The target was a chagasin domain-containing protein (proteinase inhibitor family I42) from Flavobacteriaceae, with this sequence: MKHLKYLAVLCLLITISSCTSGPLTETDNNTTVEYQLDSPFQIQLEGDAQGKNKWVLQSEIEPVISLTDQNTKVENNKTIYTFNFKVNTDGEKNLVLSYQTEGLESKTFQVKVIAGTMGRILEE

The starting binder was a 126-residue nanobody: QVQLQESGGGLVQAGGSLRLSCAASGSTSDILLTGWYRQAPGKEREFVAGILGERLTYYADSVKGRFTISRDNAKNTVYLQMNSLKPEDTAVYYCAVIPFGSPDINPDDPSQYKYWGQGTQVTVSS

Here is the predicted structure of the unmutated complex.
Amino acid sequence: MKHLKYLAVLCLLITISSCTSGPLTETDNNTTVEYQLDSPFQIQLEGDAQGKNKWVLQSEIEPVISLTDQNTKVENNKTIYTFNFKVNTDGEKNLVLSYQTEGLESKTFQVKVIAGTMGRILEE
Amino acid sequence: QVQLQESGGGLVQAGGSLRLSCAASGSTSDILLTGWYRQAPGKEREFVAGILGERLTYYADSVKGRFTISRDNAKNTVYLQMNSLKPEDTAVYYCAVIPFGSPDINPDDPSQYKYWGQGTQVTVSS
């Protein structure tokens, strides 16, 4: 892994690797991300300030990925949900979080996670 | 490509119970939500129940408290336990799937479901 000041910029060029330093957010919804083994990564999502609804991990991610920690913080009249993960084995998983809204409707955050040194080959 | 096969339908007296099964095969990792719809003769297909992931469940008001949806991931199978059955529950029951990548989920919108089973008849006699 290269560890330079421009590491995040370099991630776009050759391999989508775990050099991304910021969390995944709603702008990453419905995308594919790639991480090397042992890489941590984070998802941050917003919810209502009163906590009437909540973001919940709904997909089975083990053993490829583990959820290592999660927390919430209220800021600027919003609840910020943070989910921390670690990539453990080669493979791919569809990661799904949900936020149930009104009636039968739910918002989702969905990413395909490609894990390990063979991530691009597994995708093809 | 996801293939769905329903089973467990049949004839039952009012007040009885049935358990429907929806076995999925093919690209089952691409399943976001599995739902049950039903269609009685002369009526539009209507939502019954759905399950997203392992535990997020959805029910039509007409079946809340009587029907329970569940999943067995080892068997790639979703179940609909139907208790306290009424003649009004008589219909062909279909399972259907919303695939991964659908951003906002409305289980009550049949156009969101890409894959449908062939259906299983449930008949509730008085």
């Amino acid at each position: 892994m290269k560890h330079l000041k421009y590491l995040a910029v370099l991630c776009l060029l050759i391999t989508i690797s775990s050099c991304t330093s910021g969390p995944l957010t709603e702008t990453d919804n419905n995308t594919t991300v790639e991480y090397q083994l042992d890489s941590p990564f984070q998802i941050q999502l917003e919810g209502d300030a009163q906590g009437k609804n909540k973001w919940v991990l709904q997909s089975e991610i083990e053993p490829v990925i583990s959820l290592t920690d999660q927390n919430t913080k209220v800021e600027n009249n919003k609840t910020i949900y943070t989910f921390n993960f670690k990539v453990n084995t080669d493979g791919e998983k569809n990661l799904v979080l949900s936020y149930q809204t009104e009636g039968l409707e739910s918002k989702t955050f969905q990413v395909k996670v490609i894990a390990g040194t063979m991530g691009r080959i597994l995708e093809e | 490509q996801v293939q769905l096969q329903e089973s467990g339908g049949g004839l039952v007296q009012a007040g009885g119970s049935l358990r429907l099964s929806c076995a999925a095969s093919g690209s089952t990792s691409d399943i976001l939500l599995t739902g049950w719809y039903r269609q009685a003769p002369g009526k539009e297909r209507e939502f019954v129940a759905g399950i997203l992931g392992e535990r997020l469940t959805y029910y039509a008001d007409s079946v809340k408290g009587r029907f329970t949806i569940s999943r067995d991931n080892a068997k790639n199978t979703v179940y609909l336990q139907m208790n306290s059955l009424k003649p009004e529950d008589t219909a062909v029951y279909y399972c259907a799937v919303i695939p991964f990548g659908s951003p906002d989920i409305n289980p009550d919108d049949p156009s969101q479901y890409k894959y449908w089973g062939q259906g299983t008849q449930v008949t509730v006699s008085s």

The site lay on target strands bearing N94, V96, S98, Q100, E105 to T108 and Q110, together with loop residues N29, N30, L57 to E60 and L104. Residues are numbered sequentially along each chain, not by an antibody scheme. All structures and binding changes described here were computed, not observed. Each variant was made from, and compared with, the best design so far, called the template.

## Variant 1: L32Y

In CDR1, binder L32 rested against target V96 and Q110. The model indicated that L32Y likely disfavored complex formation strongly. No reliable pose emerged, so the cause was uncertain, but a rigid, polar tyrosine ring may have been too large for the space that leucine filled.

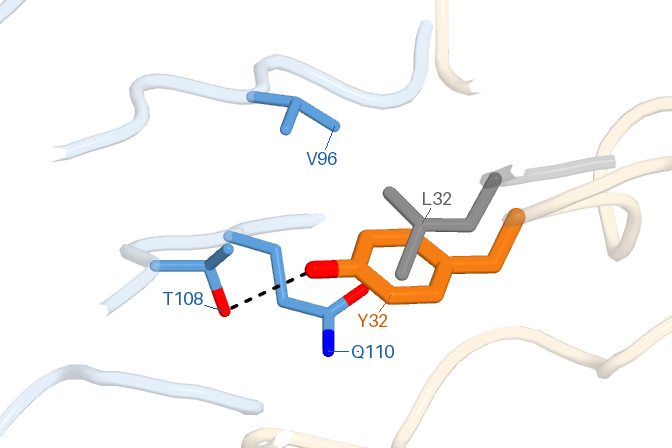
L32Y near target V96, T108 and Q110, with the old side chain gray, the new one orange and target residues blue. These views use one predicted model apiece and draw its polar contacts as dashes; a bond that most other predictions lack is treated as absent in the text.

## Variant 2: F100N

Binder F100, in CDR3, covered target N94, V96, Q110 and V111. The predicted verdict on F100N was that it greatly destabilized binding. The nanobody adopted a different pose, with asparagine hydrogen bonding to the backbone of target E60 and N94 and touching K93. A small polar group probably could not replace the nonpolar surface that had anchored the loop.

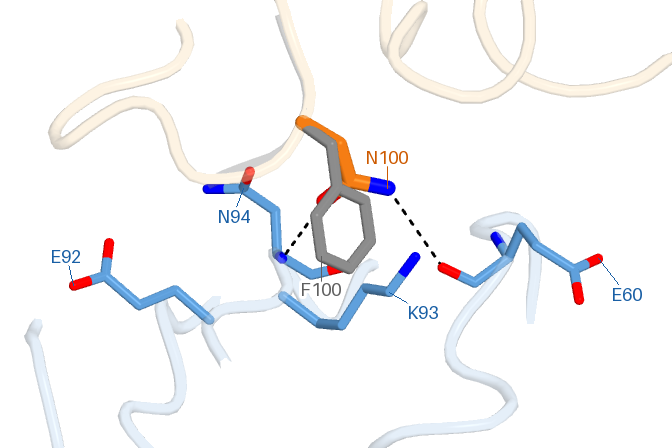
F100N with target E60, E92, K93 and N94, the old binder laid onto the new pose.

## Variant 3: L52R+F100T+S102T

Binder L52, in CDR2, lay against target Q58. In CDR3, F100 covered the patch around target V96, and S102 made a backbone hydrogen bond to target Q110. Predicted affinity after these mutations turned out much lower, and the complex could not be modelled with confidence. Shrinking residue 100 was a plausible cause, given variant 2, but its effect could not be separated from the others.

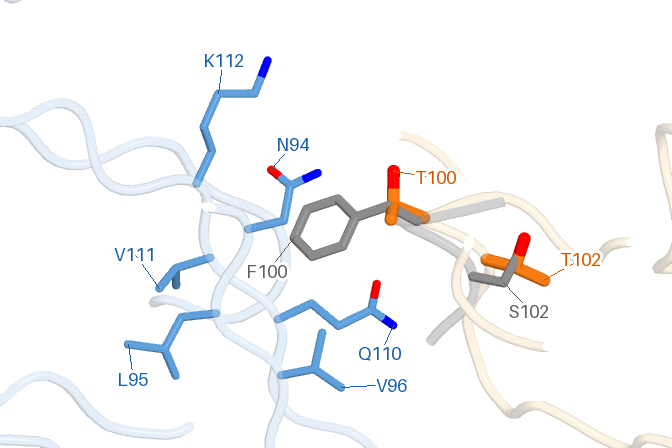
F100T and S102T with target N94 to V96 and Q110 to K112, the variant laid onto the earlier design's pose.

## Variant 4: K114D

Binder K114, late in CDR3, had no lasting contact with the target. Computed binding strength for K114D seemed level with the template. Aspartate also stayed clear, although binder S102 gained a backbone hydrogen bond to target T108. The charge reversal probably lay too far from the interface to matter.

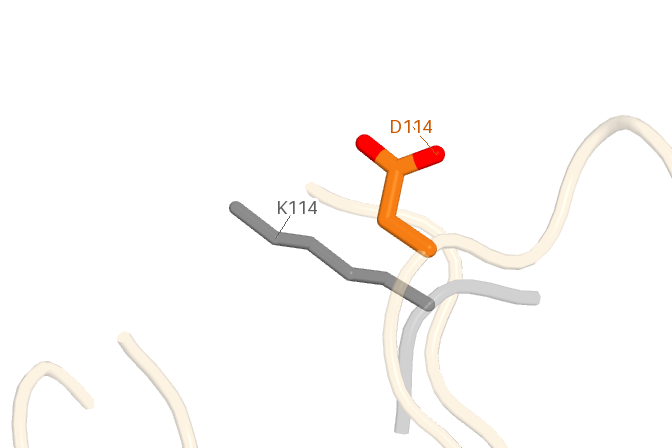
K114D, with no target residue close enough to be drawn.

## Variant 5: D30T+R55S+P103Y

These mutations altered a residue in each CDR. Binder D30, R55 and P103 only grazed target N94, Q58 and T108, respectively. The resulting nanobody was predicted to bind about as tightly as the template. T30 made no stable contact, S55 hydrogen bonded to target Q58, and Y103 lay against target N29 while pairing with the backbone of T108. The added contacts may have been offset by the cost of burying polar groups or losing proline's rigidity.

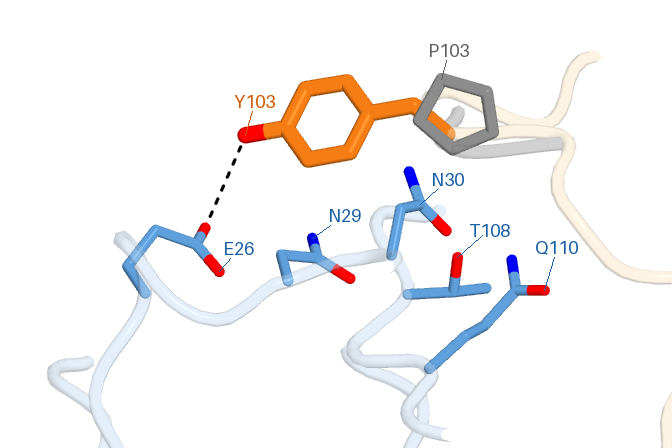
P103Y with target E26, N29, N30, T108 and Q110.

## Variant 6: F100M

This mutation replaced the ring that lay across target N94, V96, Q110 and V111. With F100M, the modelled binder held the target more firmly, and it became the template. Methionine kept these contacts except that with V111, and binder S102 gained a backbone hydrogen bond to target T108. Unlike asparagine or threonine, methionine is long and nonpolar, and its flexibility may have let it fit the patch better than phenylalanine.

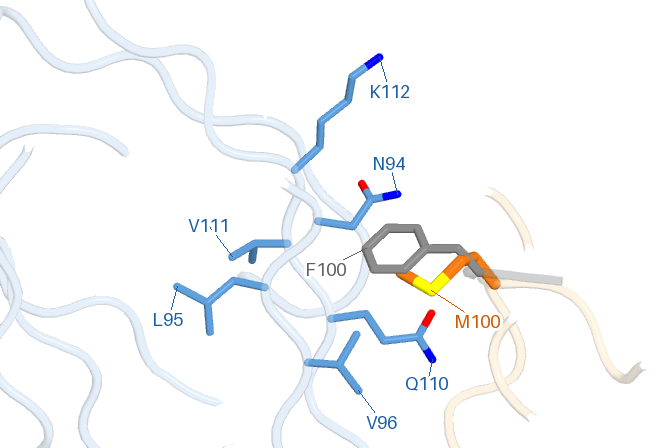
F100M with target N94 to V96 and Q110 to K112.

## Variant 7: Y58K

Binder Y58, in CDR2, leaned on target L104 and hydrogen bonded to S106. By prediction, Y58K strongly disfavored complex formation. Lysine formed a salt bridge with target E105 but left L104, as did binder F47 and D108. The backbone pairing of binder E54 with target Q58 also disappeared. An exposed ion pair was apparently poor compensation for disrupting the cluster around the target's leucine.

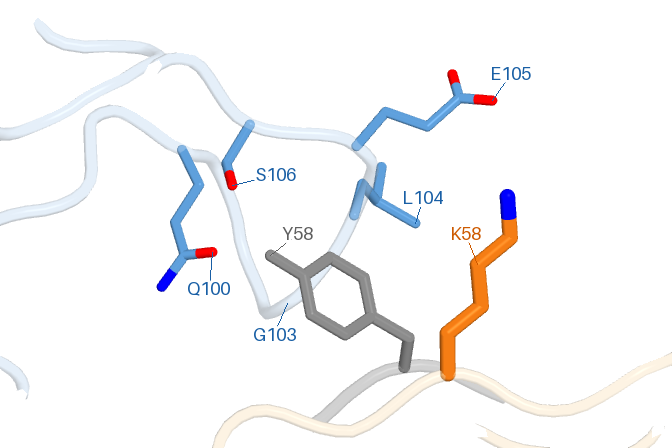
Y58K with target Q100, G103, L104, E105 and S106.

## Variant 8: G101F

Binder G101, in CDR3, made a backbone hydrogen bond to target Q110. The computed verdict on G101F was neutral for binding. Phenylalanine kept that bond and spread over target N30, N94 and Q110 to K112, but binder S102 and P103 lost their backbone bonds to target T108. The gain in packing and the loss of hydrogen bonds may have cancelled.

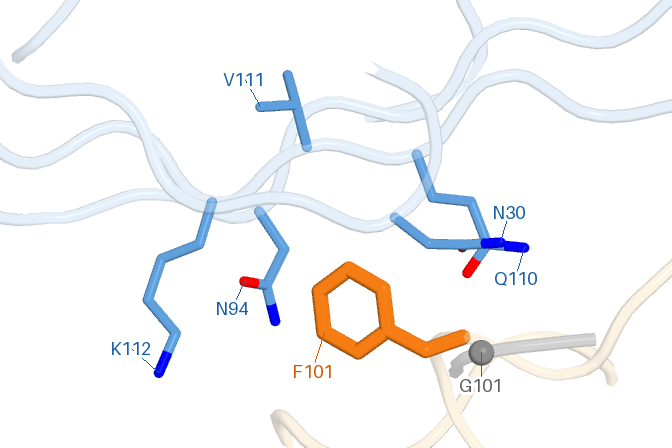
G101F with target N30, N94, Q110, V111 and K112.

## Variant 9: Y58H

The tyrosine that touched target L104 and S106 was here exchanged for a smaller ring. Predicted affinity following Y58H turned out higher, and the mutation was carried forward. Histidine stayed against L104 without bonding to S106, while binder D108 lost touch with L104. Elsewhere in CDR2, R55 paired with the backbone of target Q58, and E54 bonded to the backbone of target E60 while escaping its like charge. A compact, largely uncharged ring may have preserved the packing that lysine lost while letting CDR2 settle.

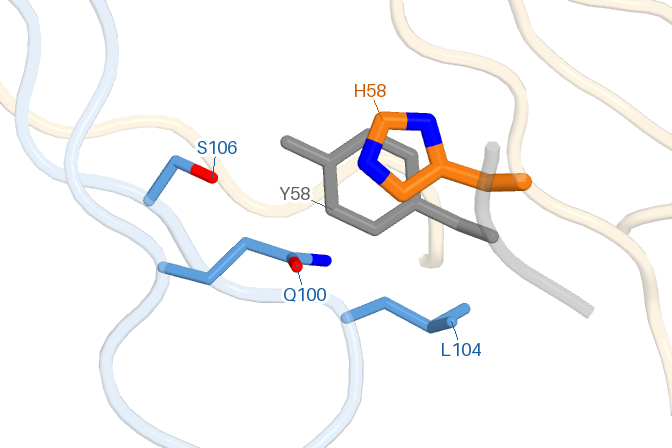
Y58H with target Q100, L104 and S106.

## Variant 10: D104N

Binder D104, in CDR3, only brushed target S106 and K107. Modelled binding strength for D104N seemed level with the template. Asparagine made the same marginal contacts, suggesting that the negative charge had contributed little, despite the nearby lysine.

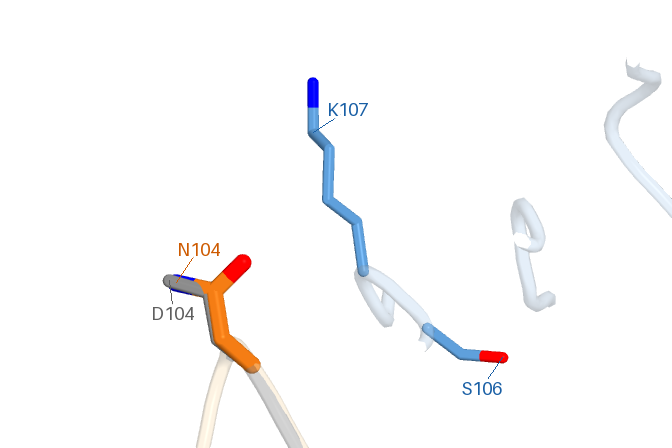
D104N with target S106 and K107.

## Variant 11: L32Y+S102N+I105L

Binder L32 sat against target V96 and Q110, S102 made backbone hydrogen bonds to target T108 and Q110, and I105 paired with the backbone of target S106. The variant carrying these mutations was predicted to be a far looser binder, with no dependable pose. L32Y alone had done the same on an earlier template, so little could be inferred about the CDR3 mutations.

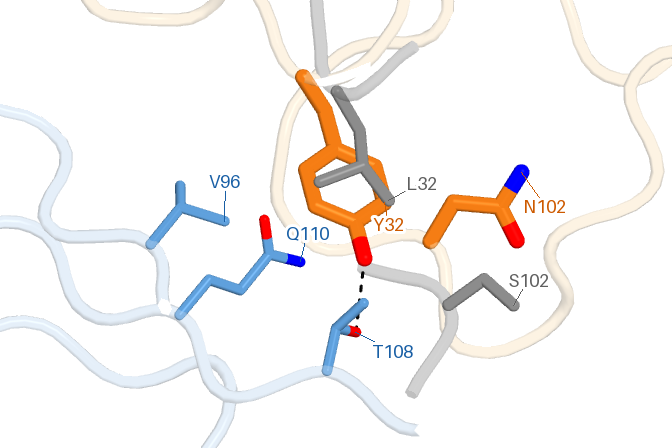
L32Y and S102N with target V96, T108 and Q110.

## Variant 12: L56D

Binder L56, in CDR2, nestled against target Q58 and Q100 and made a backbone hydrogen bond to Q58. With L56D, the modelled binder held the target less firmly. Aspartate hydrogen bonded to target S98, Q100 and S106. Its neighbors gained backbone bonds, but binder E54 lost contact with target E60, and R55 lost its bond to target L57. The new bonds probably did not repay the lost packing and the cost of stripping water from a carboxylate.

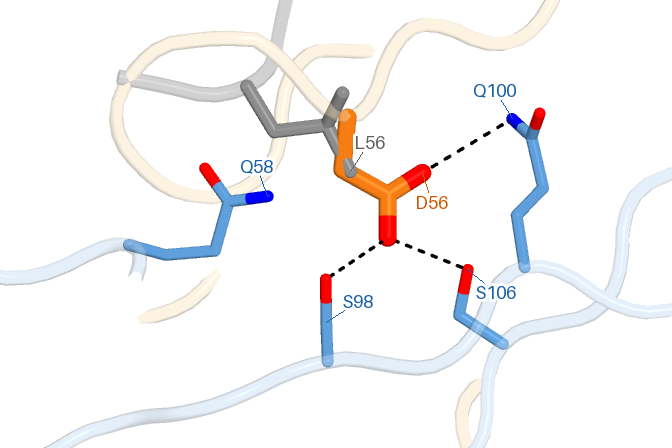
L56D with target Q58, S98, Q100 and S106.

## Variant 13: L32Y

The leucine beside target V96 and Q110 was again mutated alone, now in the template carrying Y58H+F100M. The computation indicated that L32Y strongly disfavored complex formation, and again gave no trustworthy pose. The changes elsewhere had apparently not made room for tyrosine.

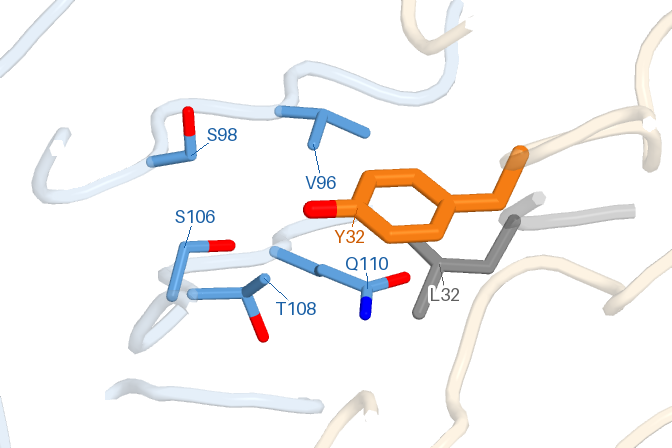
L32Y with target V96, S98, S106, T108 and Q110.

## Variant 14: G53Q+S102Q+D104I

Binder G53, in CDR2, scarcely reached target Q58. In CDR3, S102 made backbone bonds to target T108 and Q110, and D104 skimmed target S106 and K107. The predicted verdict was stabilizing for binding, and all three mutations entered the template.

Q53 lay against target Q58 and V96 and hydrogen bonded to S59, Q102 kept the backbone bonds, and I104 packed against target E105. Binder I105 and D108 gained contact with target T108 and L104, respectively, although R55 lost its backbone pairing with target Q58. Filling underused space may have helped, but no single mutation could be credited.

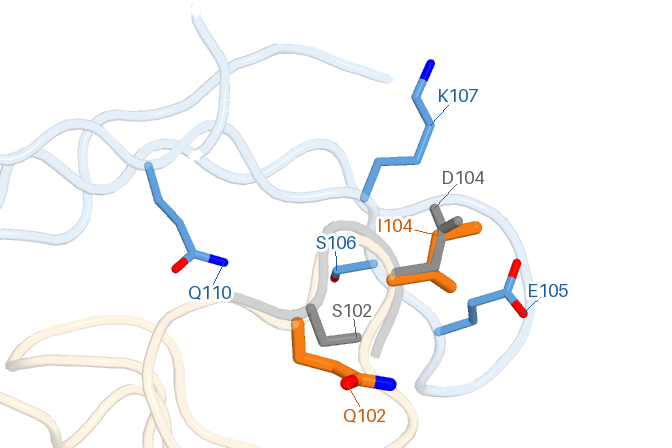
S102Q and D104I with target E105, S106, K107 and Q110.

## Variant 15: P103G

In this template, binder P103 hydrogen bonded through its backbone to target T108. Predicted affinity after P103G turned out essentially unchanged. Glycine kept the same bonds, suggesting that the main chain mattered more here than the proline ring.

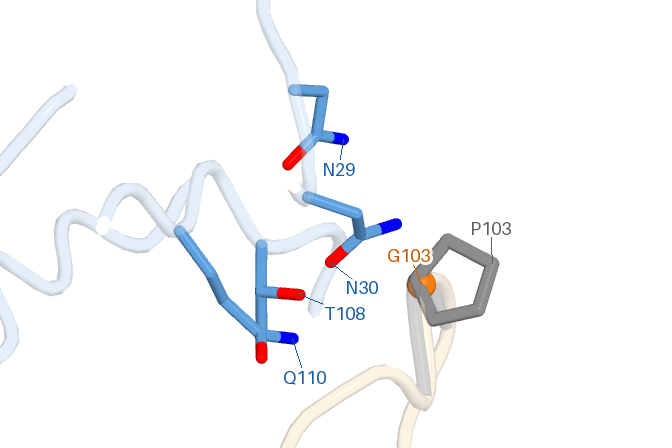
P103G with target N29, N30, T108 and Q110.

## Variant 16: H58D

Binder H58 rested on target L104. Computed binding strength for H58D seemed lower than for the template. Aspartate still touched L104, so the contacts alone did not explain the decline. Taken with the lysine variant, the result suggested that a ring suited this nonpolar neighbor better than a charge of either sign.

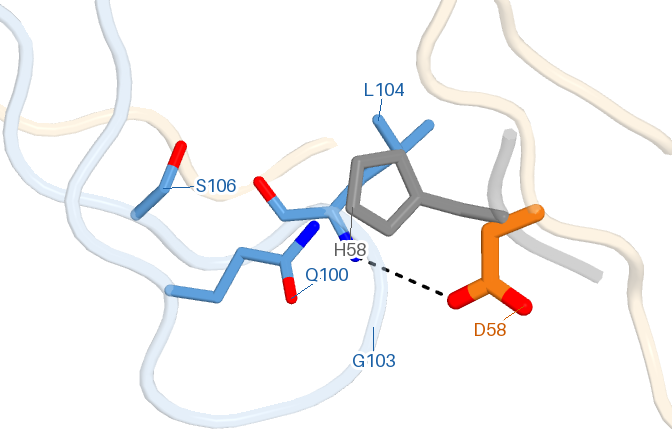
H58D with target Q100, G103, L104 and S106.

## What the predictions favored

The best design was variant 14, which carried G53Q+Y58H+F100M+S102Q+D104I: QVQLQESGGGLVQAGGSLRLSCAASGSTSDILLTGWYRQAPGKEREFVAGILQERLTHYADSVKGRFTISRDNAKNTVYLQMNSLKPEDTAVYYCAVIPMGQPIINPDDPSQYKYWGQGTQVTVSS

Its interface was modelled with confidence, and it was predicted to bind far better than the starting nanobody.

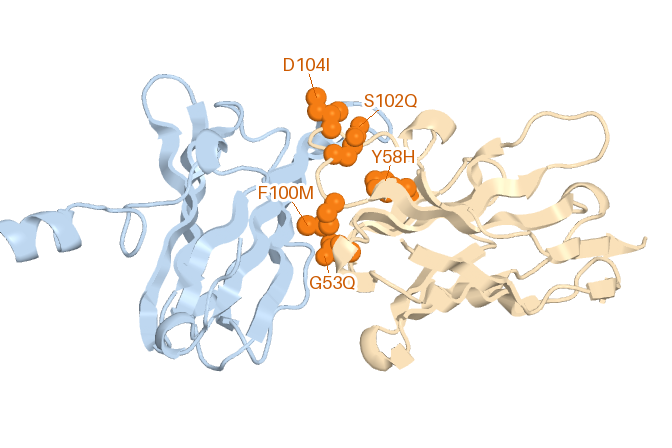
The whole final complex, with the target pale blue, the binder pale orange and side chains that differ from the start as orange spheres.

The predictions favored nonpolar side chains over target V96 and Q110: leucine at binder position 32, and methionine ahead of phenylalanine at 100. Target L104 was best met by a compact ring, histidine, at binder 58, supported by F47 and P107. Beside target Q58, leucine was preferred to aspartate at binder 56. Glutamines at binder 53 and 102 and isoleucine at 104 were favored as a set.

Backbone hydrogen bonds carried much of the remaining interface, joining CDR2 to target Q58 and CDR3 to target S106, T108 and Q110. Binder positions 101 and 103 tolerated very different side chains, and distant 114 tolerated a charge reversal. The predictions argued against tyrosine at binder 32, a small polar residue at 100, aspartate at 56 and either charge at 58. New salt bridges or hydrogen bonds did not make up for giving away well-fitted packing.